Researcher: The target is a stress responsive A/B barrel domain from Flavobacteriaceae, with this sequence: MNKGFIYIFLIFCCSTACQKRTEFHHVLLYTWSEVTETHEKEAFLELFENLPSKIEGLENVSIAKVENSVDGHDVVVDMTFQSKTFLKNYQNHPNHQKIEHLADKIIRDYSYFQYALK

The starting design is a 94-residue minibinder: QKIIAYLIAGVKLDIDKDEVTDEDLIEIAKDLIKEVSPEAKELTISKEFSNSPNYASFEATSKELPNVEYIAVYVKKENILVLLKFEEIEEEEQ

In silico complex, binder last:
């Protein structure tokens, strides 16, 4: 005697069709002023390290000493945003202005470039 | 509005860097702030005390100087507390 079973297969539509945001990098290259002391450089870099906790859409800040550069820069700060639209959250943030004005005393020269990962 | 940044001090601690506490850093920073800004009688330390392998940092403000913010950064490798000041000023209108 067979009793009928109804099997309901619930397909969880995980948002797998959700397009991943295009990771966006804002990369800063700095050259220290000749008079800048080591602890001043470190304090400046720490301001960048705190930004991901304060700025929506900024996922990570990576800081590295430049070993070789044709342009002669000393340090790279690589800021990773969830997408390009979040860059303005950094550009408009009060902590960005603090960094810029401190850079006027610590940085001799800077440049930047941006890229997106697909 | 315009912000002026100041590098106030880089102070080597007498405390062994392996024994430095957050409370030590706060007290040293408060003493430095009161030395340079005696009008800042009541200092408020930010809730967001940052602590990483290389740094510890926090912010301080006072109601007496509402346009000023201090940031203290302890550089663990050097055993040095760096005090920064940021002052917001108004630009002149024509």
């Amino acid at each position: 005697m067979n009793k009928g079973f109804i099997y309901i297969f619930l397909i969880f539509c995980c948002s797998t069709a959700c397009q991943k945001r295009t990771e966006f990098h804002h990369v800063l290259l700095y050259t220290w002023s000749e008079v800048t002391e080591t602890h001043e450089k470190e304090a400046f870099l720490e301001l960048f390290e705190n930004l991901p906790s304060k700025i929506e859409g900024l996922e990570n800040v990576s800081i590295a000493k430049v070993e070789n550069s044709v342009d002669g820069h000393d340090v790279v700060v690589d800021m990773t945003f969830q997408s390009k639209t979040f860059l303005k959250n950094y550009q408009n943030h009060p902590n960005h202005q603090k960094i810029e004005h401190l850079a006027d005393k610590i940085i001799r020269d800077y440049s930047y470039f941006q890229y997106a990962l697909k | 509005q315009k912000i002026i940044a100041y590098l106030i001090a880089g102070v080597k601690l007498d405390i062994d860097k392996d024994e430095v506490t957050d409370e030590d850093l706060i007290e040293i920073a408060k003493d430095l702030i009161k030395e340079v800004s005696p009008e800042a009688k009541e200092l408020t330390i930010s809730k967001e005390f940052s602590n990483s392998p290389n740094y510890a940092s926090f912010e301080a403000t006072s109601k007496e100087l509402p346009n000023v913010e201090y940031i203290a950064v302890y550089v663990k490798k050097e055993n040095i507390l760096v005090l920064l000041k940021f002052e917001e000023i108004e630009e002149e209108e024509q």

How does it sit?

Modeller: It lays its strands against the target's helices. Binder Ile71, Val73, Val75, Ile80, Val82 and Leu84 cover a patch around target His39, Ala43, Leu47 and Leu102. Binder Tyr55 and Ser57 meet the acidic stretch of target Glu42, Glu46 and Glu49, while the binder's first strand runs beside target His101 and Lys105. All structures and outcomes here are computed, and none has been checked by experiment.

Researcher: The first variant swaps binder glutamate 78 to histidine, in a loop that just grazes target Thr38. What happens?

Modeller: The predicted effect is strongly negative, with no reliable pose for the complex. So slight a contact does not explain it, though losing the negative charge may matter. The starting design remains the baseline.

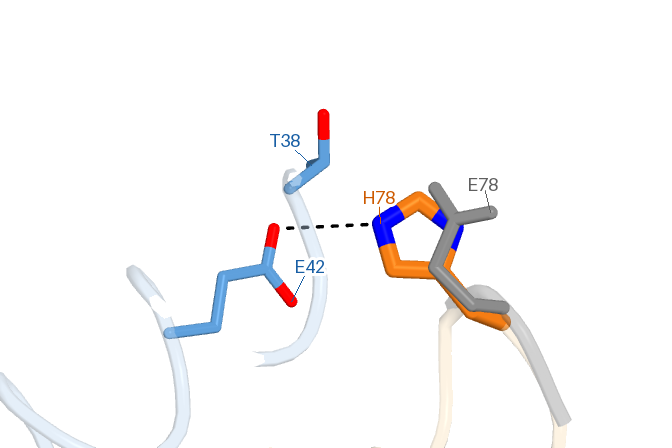
Glutamate 78 to histidine near target Thr38 and Glu42, with the old side chain gray, the new one orange and target residues blue. Each close-up shows one of several predicted models, with close polar atoms joined by dashes; some don't hold up in repeat predictions, and the text doesn't count them.

Researcher: What about tyrosine 6 to valine, glutamate 69 to isoleucine and valine 82 to proline together? Tyr6 brushes target Lys105, Glu69 forms a salt bridge with target Lys98, and Val82 rests on target His39 and Ala43.

Modeller: They are predicted to destabilize the complex severely, leaving its arrangement uncertain, and are dropped. Proline could disrupt the strand's backbone hydrogen bonding, but the swaps cannot be judged separately.

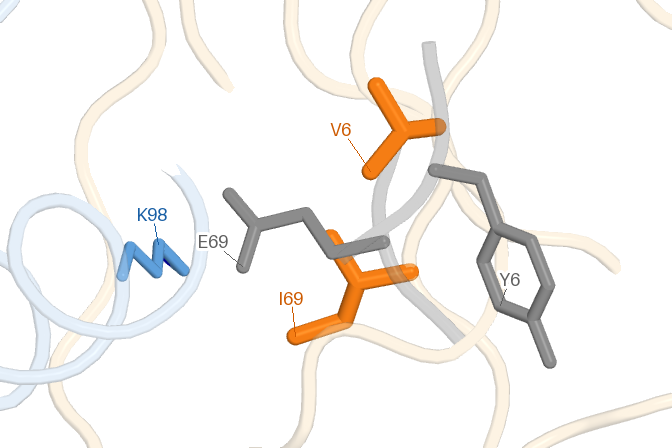
Tyrosine 6 to valine and glutamate 69 to isoleucine, laid onto the earlier pose, with target Lys98.

Researcher: And isoleucine 71 to valine? Ile71 sits against target Leu47.

Modeller: That is predicted to be harmless, with no real gain, so Ile71 stays. Valine hardly reaches Leu47, while binder Ile3 picks up target Gln97. A slightly smaller hydrophobic side chain seems tolerable here.

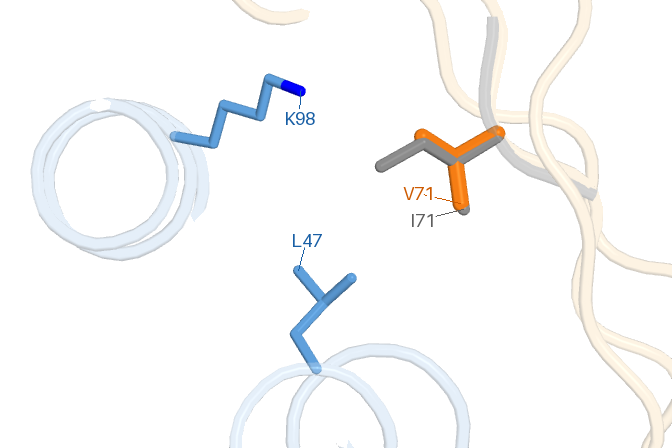
Isoleucine 71 to valine, with target Leu47 and Lys98.

Researcher: Phe86 leans on target Lys98. How does phenylalanine 86 to leucine fare?

Modeller: It is predicted to weaken binding sharply, and no dependable pose emerges. The broad ring may cover the lysine's hydrocarbon stem in a way leucine cannot. Phe86 stays.

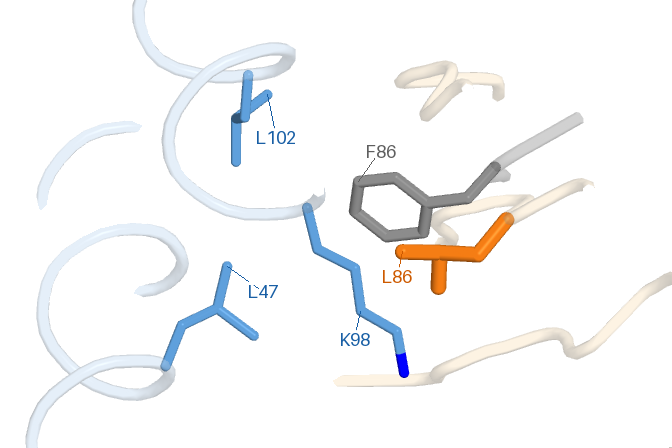
Phenylalanine 86 to leucine, with target Leu47, Lys98 and Leu102.

Researcher: Next is leucine 7 to proline, in a loop where the leucine contacts target Ile106.

Modeller: The predicted effect is positive, and this becomes the baseline. Pro7 lies against target Leu102 instead. Binder Leu84 gains target Ala43, and binder Ser52 hydrogen-bonds to target Glu49, though binder Ser57 loses its bond to target Asn50. Proline may hold the loop in a favorable shape.

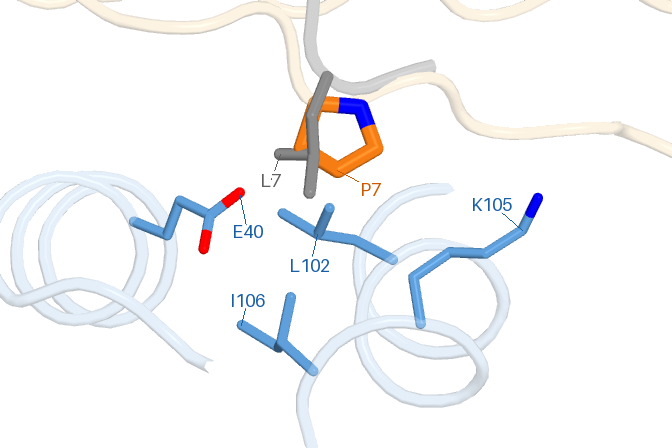
Leucine 7 to proline, with target Glu40, Leu102, Lys105 and Ile106.

Researcher: Gly10 only skims target His39. What does glycine 10 to histidine do?

Modeller: It is predicted to be harmful, and is not kept. The new ring stacks against His39 and hydrogen-bonds to it, but binder Leu84 loses target Ala43. Its bulk may nudge the sheet off its seat.

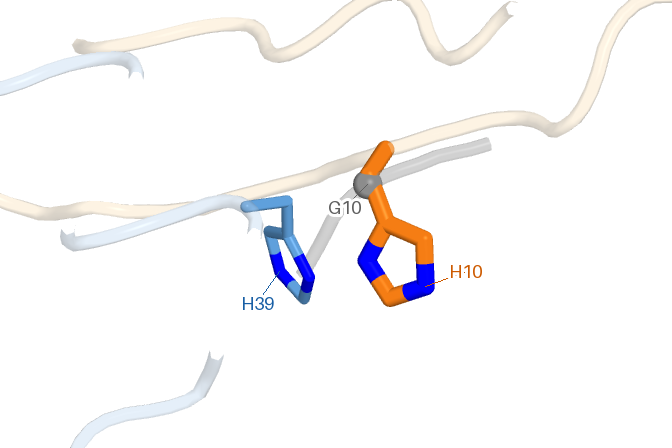
Glycine 10 to histidine, with target His39.

Researcher: Suppose we swap serine 52 to glutamine and isoleucine 71 to aspartate. Ser52 bonds to target Glu49, and Ile71 touches target Leu47.

Modeller: The pair is predicted to destabilize the complex badly, with no credible pose, so the baseline stands. Burying a charge against Leu47 is the likelier cause, although the glutamine may contribute.

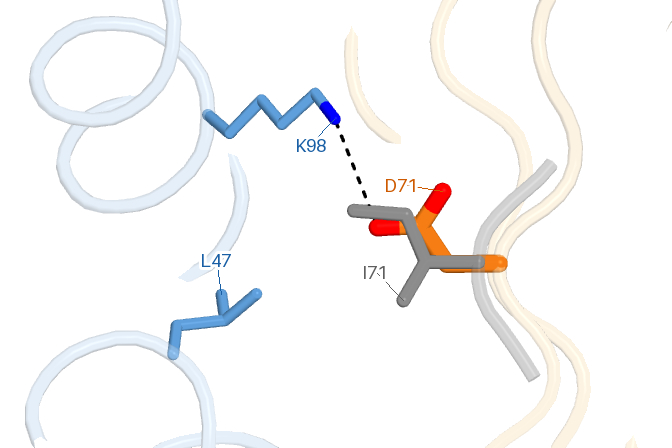
Isoleucine 71 to aspartate, with target Leu47 and Lys98.

Researcher: How about tyrosine 55 to asparagine with serine 57 to lysine? Tyr55 lies across target Glu42, Glu46 and Glu49, hydrogen-bonding to Glu42, and Ser57 bonds to Glu46.

Modeller: Together they are predicted to strengthen binding, and both enter the baseline. Asn55 hydrogen-bonds to Glu42 and Glu46. Lys57 forms a salt bridge with Glu46 and bonds to its backbone and to target Asn50. Binder Ser50 and Ser52 also switch to Glu46. Hydrogen-bond donors and a positive charge plausibly suit this acidic surface, though neither swap is isolated.

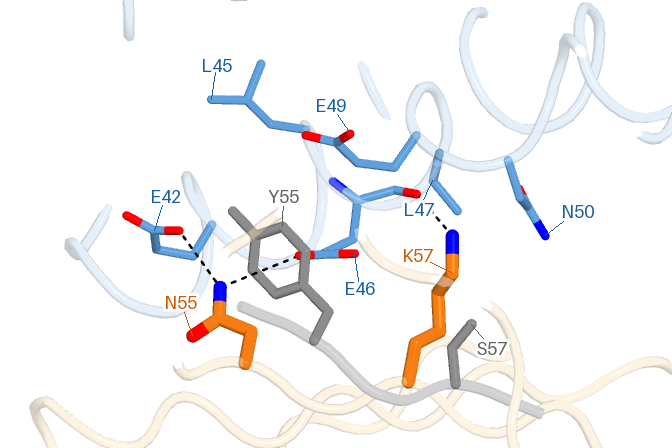
Tyrosine 55 to asparagine and serine 57 to lysine, with target Glu42, Glu46, Glu49 and Asn50.

Researcher: Then asparagine 55 to arginine, replacing the residue that bonds to target Glu42 and Glu46?

Modeller: In this baseline the predicted effect is strongly negative, and the binder has no well-defined placement. With binder Lys57 next along the same face, two long, positive side chains may crowd or repel each other. The swap is set aside.

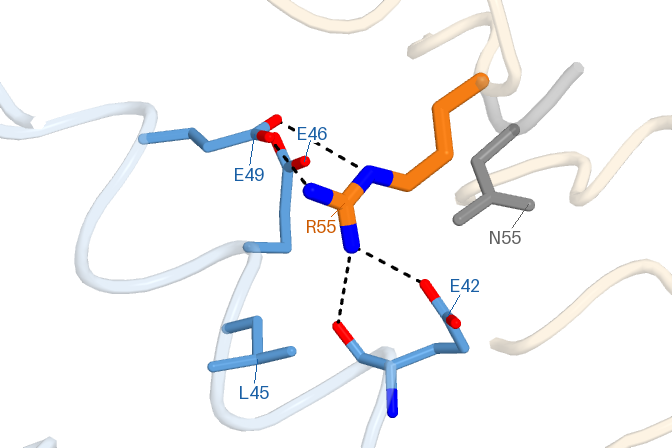
Asparagine 55 to arginine, with target Glu42, Leu45, Glu46 and Glu49.

Researcher: Ile8, in a loop, nestles against target Glu40, Leu102 and Ile106. What of isoleucine 8 to leucine?

Modeller: The predicted effect is neutral, so Ile8 stays. Leucine keeps the same partners, although binder Leu84 slips off target Ala43. Either hydrophobic shape appears to fit.

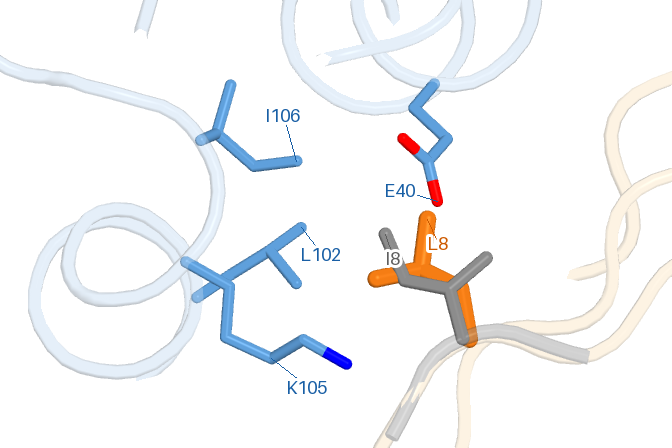
Isoleucine 8 to leucine, with target Glu40, Leu102, Lys105 and Ile106.

Researcher: Another variant pairs valine 75 to glutamine with leucine 84 to valine. Val75 meets target His39 and Glu42, and Leu84 meets target Ala43, Leu47 and Leu102.

Modeller: This is predicted to be very harmful, yields no trustworthy pose, and is discarded. One swap makes a packing residue polar and the other shortens a central one, so either could loosen the hydrophobic patch.

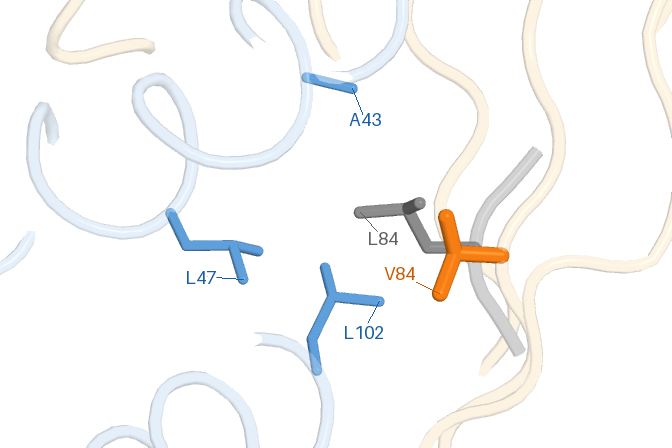
Leucine 84 to valine, laid onto the earlier pose, with target Ala43, Leu47 and Leu102.

Researcher: What about glutamate 69 to glutamine, where Glu69 has its salt bridge with target Lys98?

Modeller: It is predicted to stabilize the complex, and joins the baseline. Gln69 hydrogen-bonds to Lys98, and binder Glu48 gains a salt bridge with target Lys54. A neutral amide may keep the polar contact while being cheaper to strip of water.

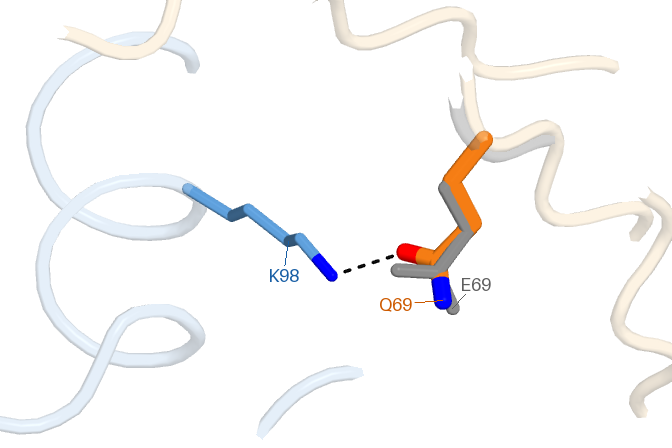
Glutamate 69 to glutamine, with target Lys98.

Researcher: Now take glycine 10 to serine, asparagine 55 to arginine and lysine 57 to serine. Gly10 has no lasting target contact, Asn55 bonds to target Glu42 and Glu46, and Lys57 engages target Glu46 and Asn50.

Modeller: The combination is predicted to be helpful, and becomes the baseline. Ser10 hydrogen-bonds to target His39. Arg55 forms salt bridges with target Glu42, Glu46 and Glu49, while Ser57 bonds to Glu46 and Asn50. Binder Glu48 loses its salt bridge. Arginine fared poorly beside Lys57, so a small, neutral neighbor probably gives it room, though Ser10 may share the credit.

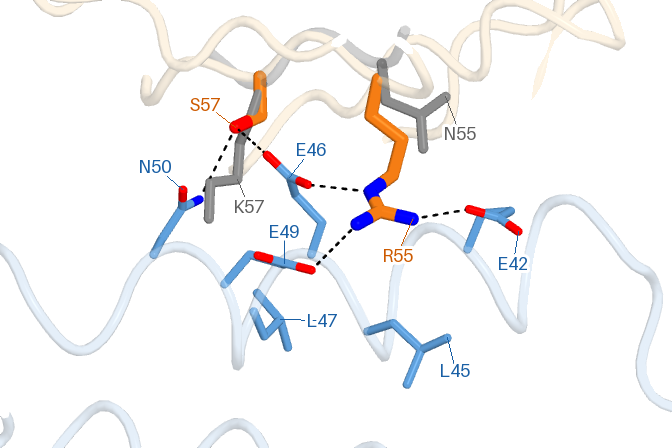
Asparagine 55 to arginine and lysine 57 to serine, with target Glu42, Glu46, Glu49 and Asn50.

Researcher: And glutamine 1 to lysine, lysine 2 to leucine and glutamate 78 to tyrosine? The first two barely reach target Gln97. Glu78 now rests on target Thr38 and His39, bonding to the histidine's side chain and backbone.

Modeller: These are predicted to weaken binding greatly, and none is kept. Lys1 and Leu2 make no lasting contact, and Tyr78 retains only Thr38. Binder Val75 also loses His39. The lost hold on that histidine is a plausible cause, though all three swaps could matter.

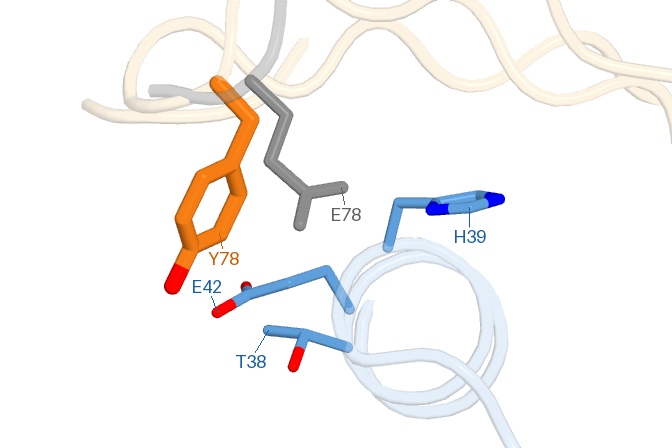
Glutamate 78 to tyrosine, with target Thr38, His39 and Glu42.

Researcher: Consider alanine 5 to phenylalanine with serine 57 to leucine. Ala5 tucks against target His101 and Leu102, with a backbone hydrogen bond to target Lys105. Ser57 bonds to target Glu46 and Asn50.

Modeller: The predicted effect is heavily negative, with no convincing pose, so both are dropped. Phenylalanine may not fit the alanine's space, and leucine's side chain cannot hydrogen-bond. Either could be responsible.

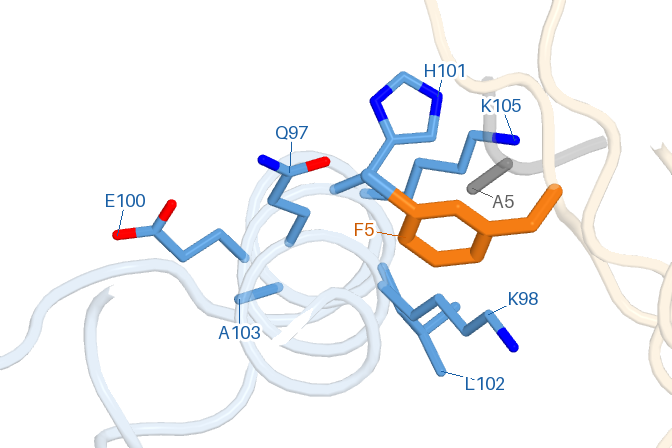
Alanine 5 to phenylalanine, with target residues including His101, Leu102 and Lys105.

Researcher: Ile3 lies against target Gln97 and Lys98. How does isoleucine 3 to glutamine do?

Modeller: It is predicted to destabilize the complex, so Ile3 stays. Gln3 keeps Lys98 and makes a backbone hydrogen bond to target His101, but loses Gln97, and binder Phe86 loses target Leu102. Hydrophobic packing seems worth more here than that bond.

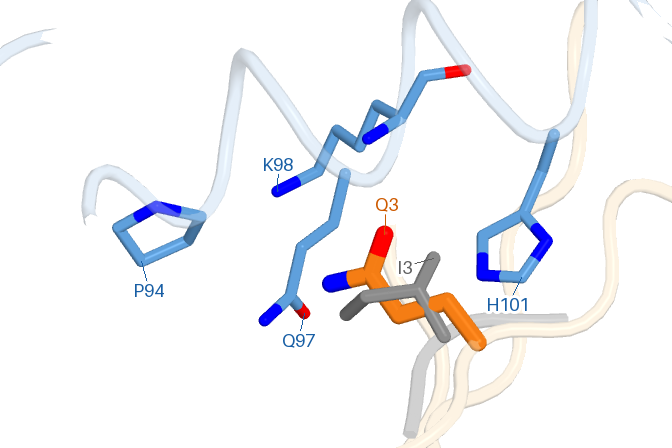
Isoleucine 3 to glutamine, with target Pro94, Gln97, Lys98 and His101.

Researcher: What follows from proline 7 to aspartate, arginine 55 to valine and glutamine 69 to histidine? Pro7 now has no persistent target contact, Arg55 pairs with the target's glutamates, and Gln69 bonds to target Lys98.

Modeller: The set is predicted to be very harmful, leaves the pose unresolved, and is not adopted. Valine cannot form salt bridges, and the loop may miss its proline, but no single swap can be blamed.

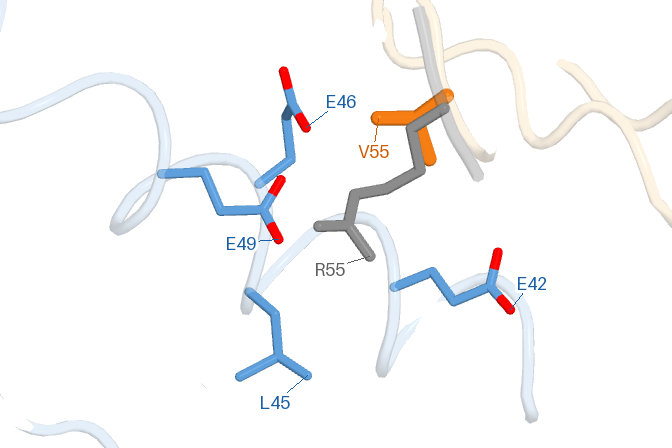
Arginine 55 to valine, with target Glu42, Leu45, Glu46 and Glu49.

Researcher: And alanine 9 to lysine? Ala9 makes no regular contact with the target.

Modeller: That is predicted to be harmless but no better, so Ala9 stays. Lys9 finds no stable partner either, which probably explains the indifference, although some contacts elsewhere lapse.

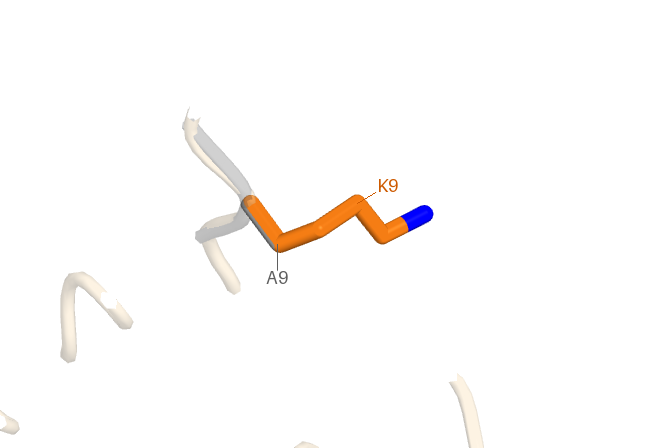
Alanine 9 to lysine, with no target residue close enough to draw.

Researcher: Which design comes out best overall?

Modeller: The one carrying Pro7, Ser10, Arg55 and Gln69, with position 57 back to serine. It is predicted to bind far better than the start, with a confidently modelled interface: QKIIAYPIASVKLDIDKDEVTDEDLIEIAKDLIKEVSPEAKELTISKEFSNSPNRASFEATSKELPNVQYIAVYVKKENILVLLKFEEIEEEEQ

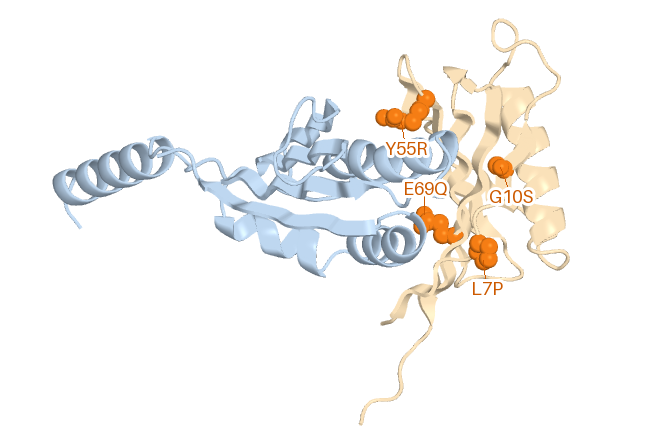
The whole final complex, with the target pale blue, the binder pale orange and side chains that differ from the start as orange spheres.

Researcher: So what does this target want from a binder?

Modeller: The predictions favor a hydrophobic strand face, with binder positions 71, 73, 75, 80, 82 and 84 covering target His39, Ala43, Leu47 and Leu102. Around it they favor hydrophobic residues at binder positions 3 and 8, an aromatic ring at 86 and proline at 7, with a small residue at 5 retained throughout.

At the polar rim, they favor binder Arg55 beside a small Ser57 for the target's glutamates, and neutral Gln69 for target Lys98. Binder Ser10 and Glu78 hold target His39, and binder Glu59 pairs with target Lys54.

They argue against arginine at 55 alongside lysine at 57, bulk at 10, and replacing Glu78. Less certainly, since those swaps come in combinations, they discourage charge or proline within the hydrophobic face. An added hydrogen bond does not guarantee a predicted gain, especially if packing is lost elsewhere.